Student: The target is the cohesin domain of cell surface glycoprotein 1 from Acetivibrio thermocellus: IEMVLDKTEVHVGDVITATIKVNNIRKLAGYQLNIKFDPEVLQPVDPATGEEFTDKSMPVNRVLLTNSKYGPTPVAGNDIKSGIINFATGYNNLTAYKSSGIDEHTGIIGEIGFKVLKKQNTSIRFEDTLSMPGAISGTSLFDWDAETITGYEVIQPDLIVVEA

The starting design is a 64-residue minibinder: MSELEKLAREILAEMKKDFEEDSGKPFKEISDEQFKEMLKYAGENAFNAQVFIFLVKQMYKKFH

Structure prediction before any mutation:
């Protein structure tokens, strides 16, 4: 899975557009993504309008796993005050999806804007399920056989430099 | 009936419908004890309804 930022050297008041992608994740049928950010430095927003996300906001411009034929069930459970974006979707009718023979293995999951609030270097990063004991709250992928997908590469920027 | 119990029963009913329509074979049922185990596992480990759906399906496959 990949996070692409349109810019990593920014100023207070700028909006960073984060594009979330998957590349060659075969038979993808569902995901939960968990993304950490510093809520003192960044505010999640719609990147086109600047409208602030709520705890129930989904990423915008979602593409993968949105075919209504297979019954997608999007859900968001963000904790913006704690610096957590958490959202999930997946196809309910896996039988029909698998029978199509055409898996959604590459493309855009969606986009999230991050408005810079404070002159402080920061990061936006995926959180792996294996690093969170207890409930499965971290990043998890599922295939069209309902199996958990493992061994995928995580590609994301290391640092966002905030200048005045 | 708890909301999670109701959701798990709805998931199993949909799985049955989809399997029987696609395969023409009878859907294998689970015992009450298997259902309780499934509900406990999926309820304790799912952060949201979408993960819950996948965990219910994983547990069903495990029993069969």
């Amino acid at each position: 899975i990949e996070m692409v930022l349109d810019k990593t050297e920014v100023h207070v008041g700028d909006v960073i557009t984060a594009t979330i992608k998957v590349n060659n994740i075969r038979k993808l049928a569902g995901y939960q993504l968990n993304i950490k950010f510093d809520p003192e430095v960044l505010q999640p927003v719609d990147p086109a309008t600047g409208e602030e996300f709520t705890d129930k906001s989904m990423p915008v411009n979602r593409v993968l796993l949105t075919n209504s034929k297979y019954g997608p069930t999007p859900v968001a459970g963000n904790d913006i005050k704690s610096g957590i974006i958490n959202f999930a979707t997946g196809y309910n009718n896996l039988t029909a999806y698998k029978s199509s023979g055409i898996d959604e293995h590459t493309g855009i999951i969606g986009e999230i804007g991050f408005k810079v609030l404070k002159k402080q270097n920061t990061s936006i990063r995926f959180e792996d399920t294996l690093s969170m004991p207890g409930a499965i709250s971290g990043t998890s992928l599922f295939d069209w056989d309902a199996e958990t997908i493992t061994g995928y590469e995580v590609i994301q920027p290391d640092l966002i430099v905030v200048e005045a | 009936m708890s909301e999670l119990e109701k959701l798990a029963r709805e998931i199993l009913a949909e799985m049955k419908k989809d399997f029987e329509e696609d395969s023409g074979k009878p859907f294998k049922e689970i015992s009450d004890e298997q259902f309780k185990e499934m509900l406990k596992y999926a309820g304790e480990n799912a952060f949201n309804a979408q993960v819950f759906i996948f965990l219910v399906k994983q547990m069903y496959k495990k029993f069969h």

How does it sit?

Tutor: Mainly on its third helix. There, Q50 lies against target A88, T89 and G90, F54 nestles among target A29, G30, L94, F142 and A146, and K61 forms a salt bridge with target E147. The preceding loop and both other helices add contacts. All structures and binding effects here are computed rather than measured, so they may be mistaken.

Student: What does F47N do in that loop?

Tutor: It is predicted to diminish binding. Asparagine gains a hydrogen bond to target Q32 but gives up the ring's packing against target N86 and S137, apparently a poor trade here. The start remains the current lead.

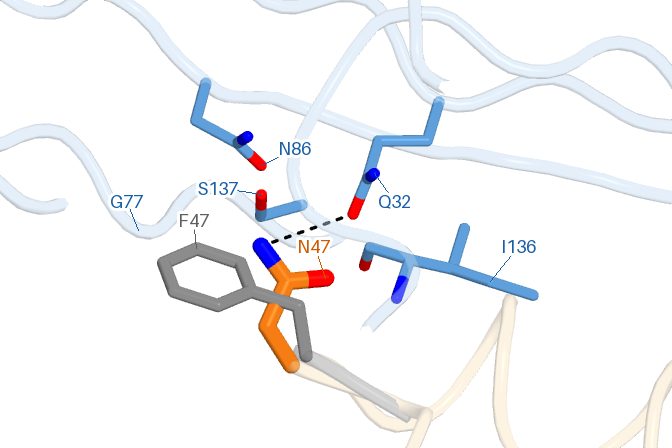
F47N near target Q32, N86 and S137, with the old side chain gray, the new one orange and target residues blue. In every panel, a dashed line is a polar contact in that particular model; the description keeps to bonds found in a majority of the models.

Student: And N45D+Q50D+I53K, across helices 2 and 3?

Tutor: The predicted effect is strongly negative. In the current lead, N45 pairs its backbone with target I136, Q50 hydrogen-bonds to target T73 and G90, and I53 grazes the surface. The mutant cannot be placed reliably, and this combination alone singles out no edit.

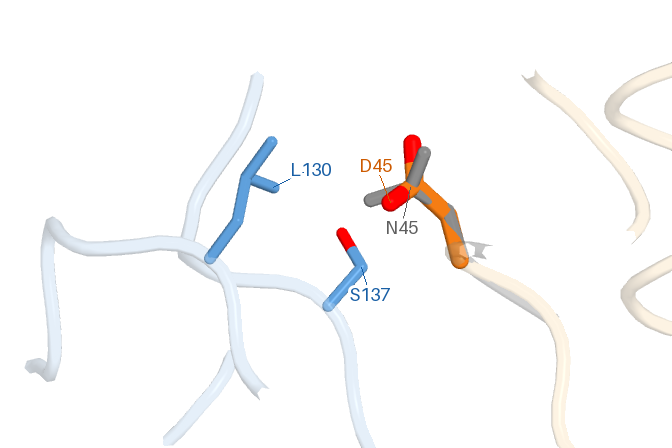
N45D near target L130 and S137, with the old binder overlaid on the new pose.

Student: What about Q50D alone?

Tutor: It is predicted to diminish binding sharply, again leaving the pose uncertain. This edit is thus damaging by itself, perhaps because it puts a charge where neutral glutamine lies snugly against the target's strand.

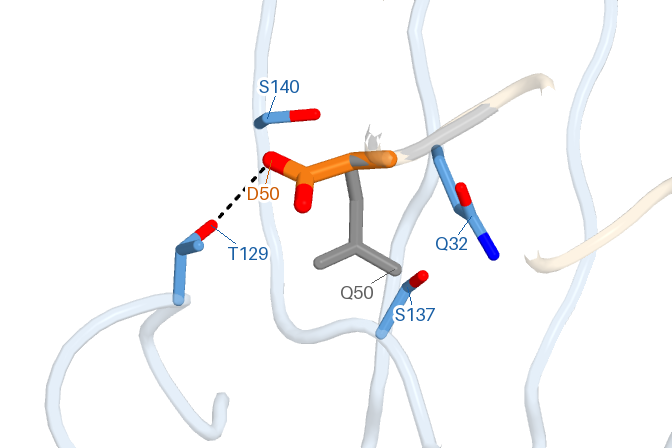
Q50D near target Q32, T129 and S137, with the old binder overlaid on the new pose.

Student: And Q50N?

Tutor: The predicted effect is negative, though less severe. The shorter amide keeps the hydrogen bond to target T73 and the packing on A88 and T89, but no longer reaches G90, which may explain the loss.

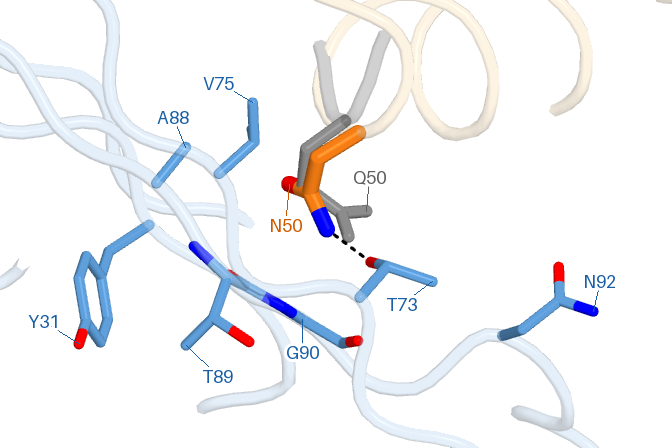
Q50N beside target T73, A88, T89 and G90.

Student: How does D18W fare in helix 1?

Tutor: Predicted binding hardly changes. Aspartate only brushes target N93 and T95, while tryptophan rests against N92 and N93. Binder L55 loses target I136, possibly offsetting the gains. The start is still the current lead.

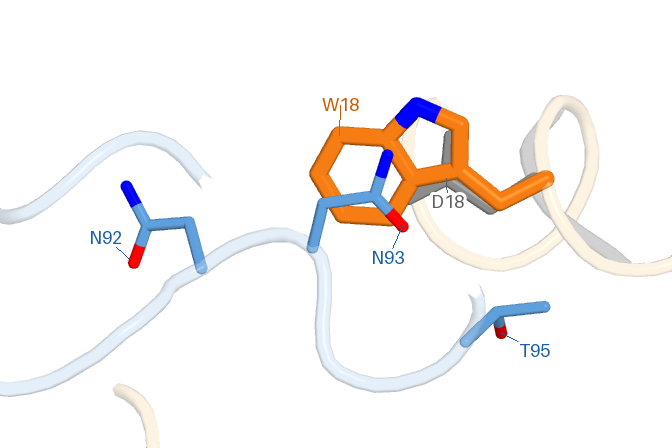
D18W beside target N92, N93 and T95.

Student: What about F19Y+I53R+K57F?

Tutor: This mutant is predicted to boost binding greatly and becomes the current lead. In helix 3, R53 packs against and hydrogen-bonds to target N92, which isoleucine scarcely reaches. F57 gives up lysine's bond to that residue's backbone but adds hydrophobic contact with target L94. In helix 1, Y19 merely grazes target T95. The credit cannot be divided among them.

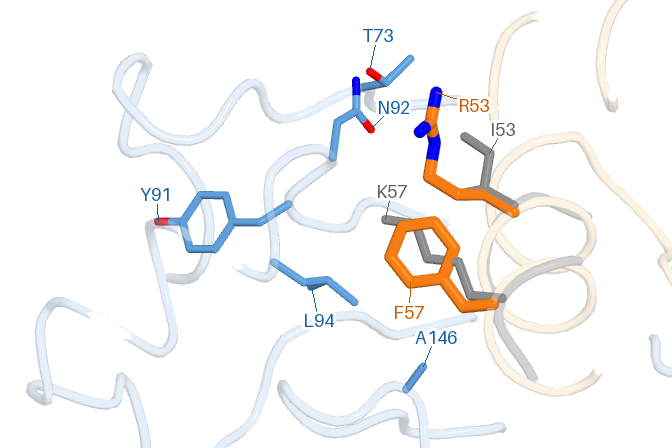
K57F and I53R near target N92, L94 and A146.

Student: And E44K, in helix 2?

Tutor: The predicted effect is neutral, so E44 stays. Either residue only skims the target near A135, probably too lightly for charge reversal to matter.

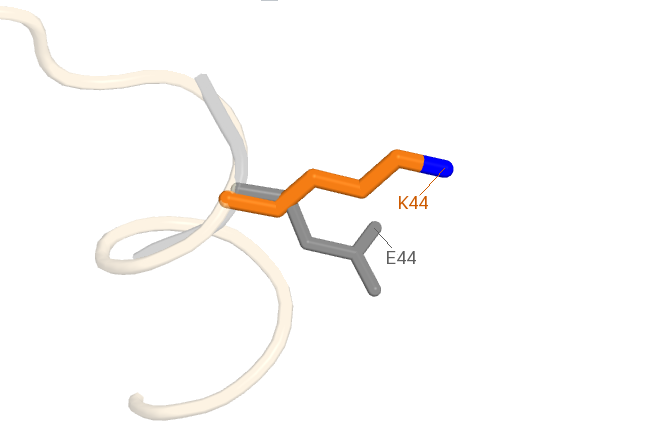
E44K, with no target residue close enough to draw.

Student: What does Q50V do?

Tutor: It is predicted to boost binding slightly and is kept. Valine loses glutamine's hydrogen bond to the target's G90 backbone but fits against T73, A88 and T89. Compact nonpolar packing seems to compensate here, in a way that short polar side chains may not.

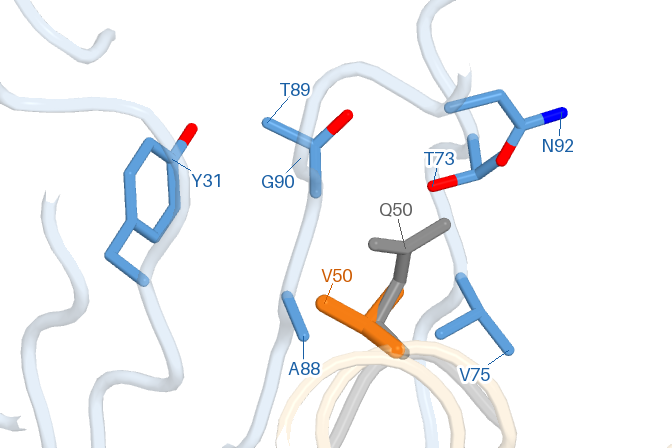
Q50V beside target T73, A88, T89 and G90.

Student: And F47N on this background?

Tutor: Now the predicted effect is slightly positive, and it joins the current lead. Phenylalanine's packing on target Q32, N86, M132 and S137 gives way to a hydrogen bond with Q32, while contact with S137 survives this time. The edit's value seems to depend on its surroundings.

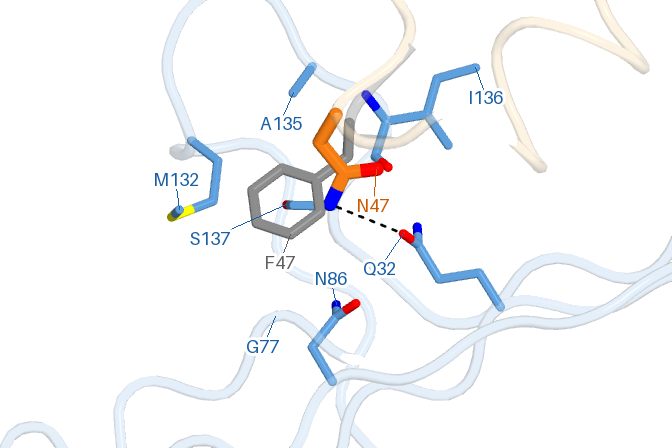
F47N near target Q32, N86, M132 and S137.

Student: How about L55Y, in helix 3?

Tutor: Predicted binding stays about level, so L55 remains. Tyrosine leans on target F142 instead of I136, and binder N45 also loses its hold on I136. It looks like an exchange without net gain.

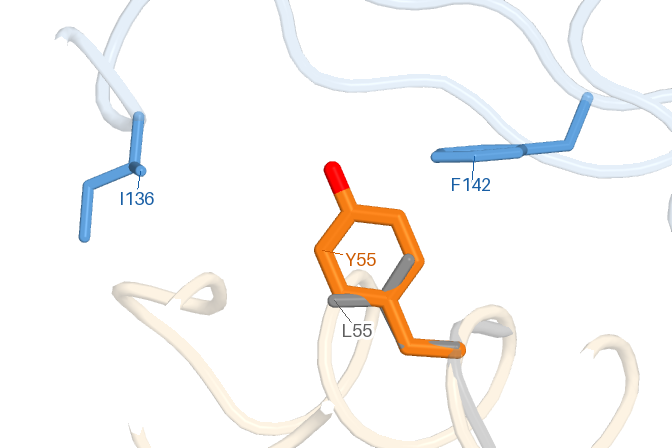
L55Y beside target I136 and F142.

Student: And D22V, in helix 1?

Tutor: The predicted effect is positive, making this the current lead. Aspartate touches target T95 and hydrogen-bonds to S99, whereas valine sits against T95 and A96. Binder D18 also gains hydrogen bonds to target T95 and the L94 backbone. Removing a nearby negative charge may help D18 settle against this target helix.

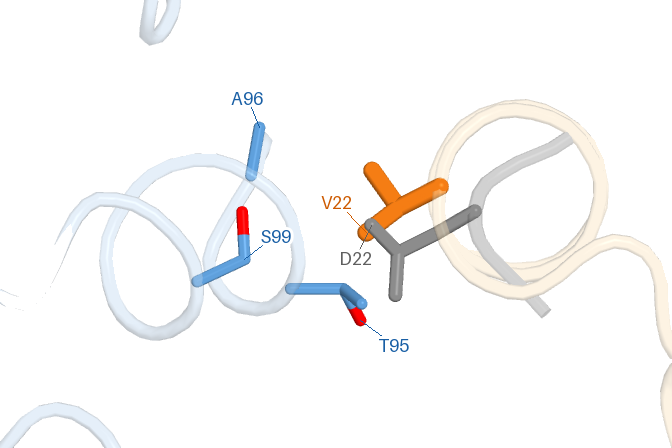
D22V beside target T95, A96 and S99.

Student: What happens with D18R+V22E+F35L?

Tutor: That mutant is predicted to diminish binding and is dropped. R18 bonds to the target's N92 backbone but loses aspartate's bonds to the backbone of target L94, T95 and A96. E22 loses target A96, and position 35 in helix 2 has no lasting contact either way. Arginine cannot accept backbone hydrogen bonds as aspartate does, a plausible cause, though not an isolated one.

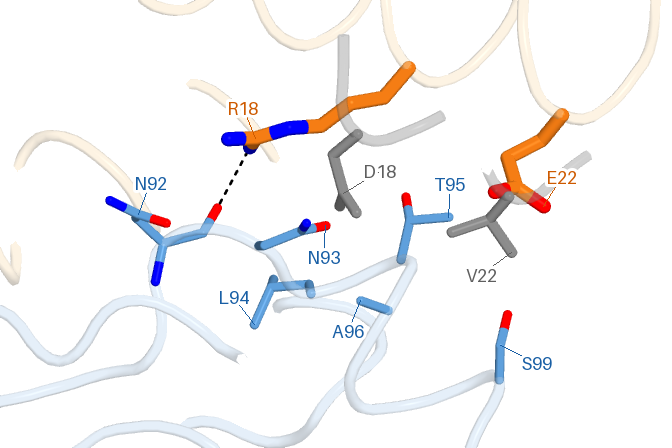
D18R and V22E near target N92, L94, T95 and A96.

Student: And L55M?

Tutor: No real change in binding is predicted, and leucine stays. Both hydrophobic side chains lie against target I136, apparently doing the same job.

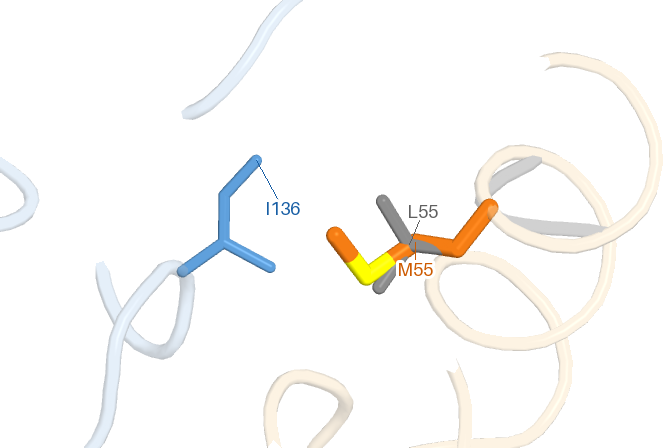
L55M beside target I136.

Student: What about N45S+R53Y+F57V?

Tutor: The predicted effect is neutral, so the current lead stands. S45 preserves the backbone pairing with target I136. Y53 hydrogen-bonds to target N92 through that residue's backbone and reaches L94, while the smaller V57 leaves those two for target A146. Tyrosine may cover what phenylalanine vacates.

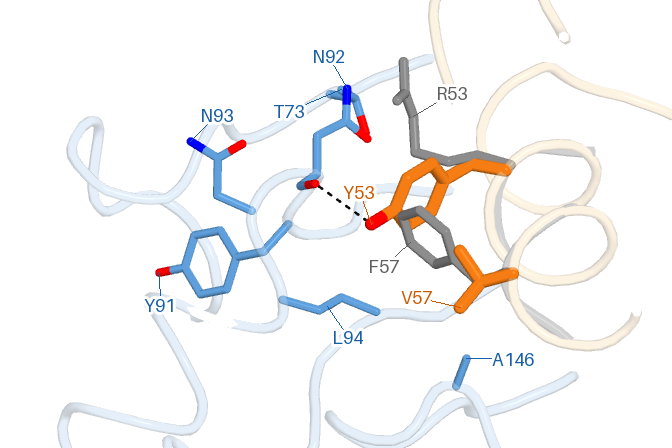
R53Y and F57V near target N92, L94 and A146.

Student: And V22N?

Tutor: Predicted binding is much the same, and valine stays. Asparagine also rests on target T95 and A96, suggesting that being uncharged matters more here than being hydrophobic.

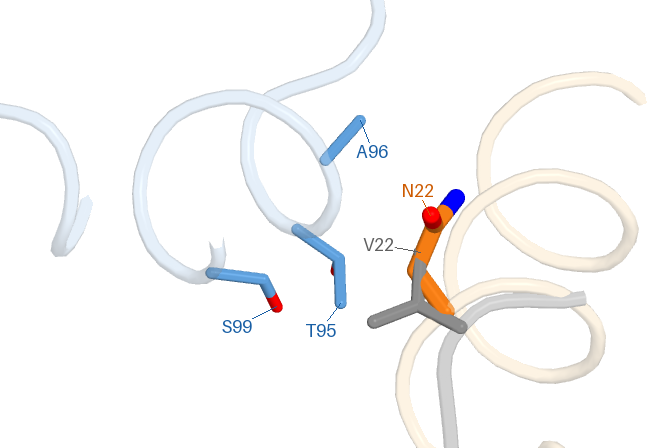
V22N beside target T95, A96 and S99.

Student: What does A42V do in helix 2?

Tutor: Its predicted effect is negligible, and it is not kept. Neither side chain makes sustained contact with the target.

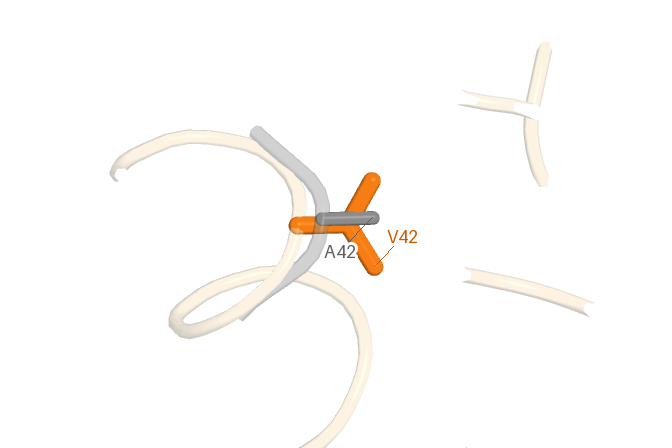
A42V, with no target residue close enough to draw.

Student: Which design comes out best?

Tutor: The one carrying F19Y+D22V+F47N+Q50V+I53R+K57F. It has a confidently modelled interface and is predicted to bind far better than the start: MSELEKLAREILAEMKKDYEEVSGKPFKEISDEQFKEMLKYAGENANNAVVFRFLVFQMYKKFH

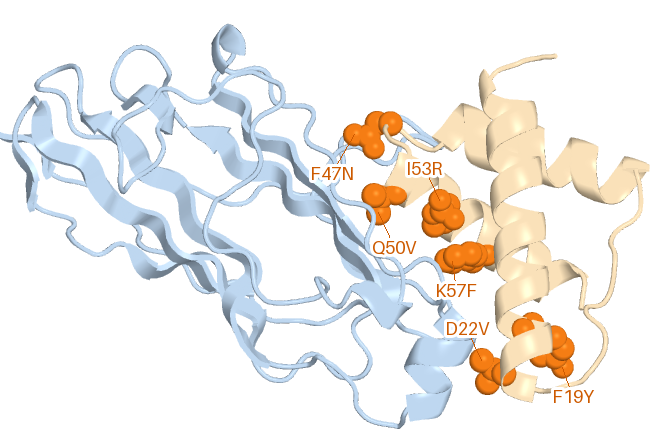
The final complex, with the target pale blue, the binder pale orange and side chains that differ from the start as orange spheres.

Student: So what does this target want from a binder?

Tutor: The predictions favor a nonpolar face on helix 3: compact V50 against target A88 and T89, aromatic F54 among target A29, L94 and F142, and V51 and L55 on target I136. Binder positions 53 and 57 together cover target N92 and L94, with arginine and phenylalanine or, alongside N45S, tyrosine and valine.

Polar contacts surround that face. Binder N47 and N48 hydrogen-bond to target Q32, the backbone at 45 pairs with target I136, and Q58 and K61 hold the target's loop from D145 to T148. Positions 48, 51, 54, 58 and 61 are never varied, so their roles rest on modelled contacts alone. On helix 1, the predictions favor aspartate at 18 beside a small uncharged residue at 22.

They disfavor asparagine and especially aspartate at 50, aspartate at 22, and the combination D18R+V22E+F35L.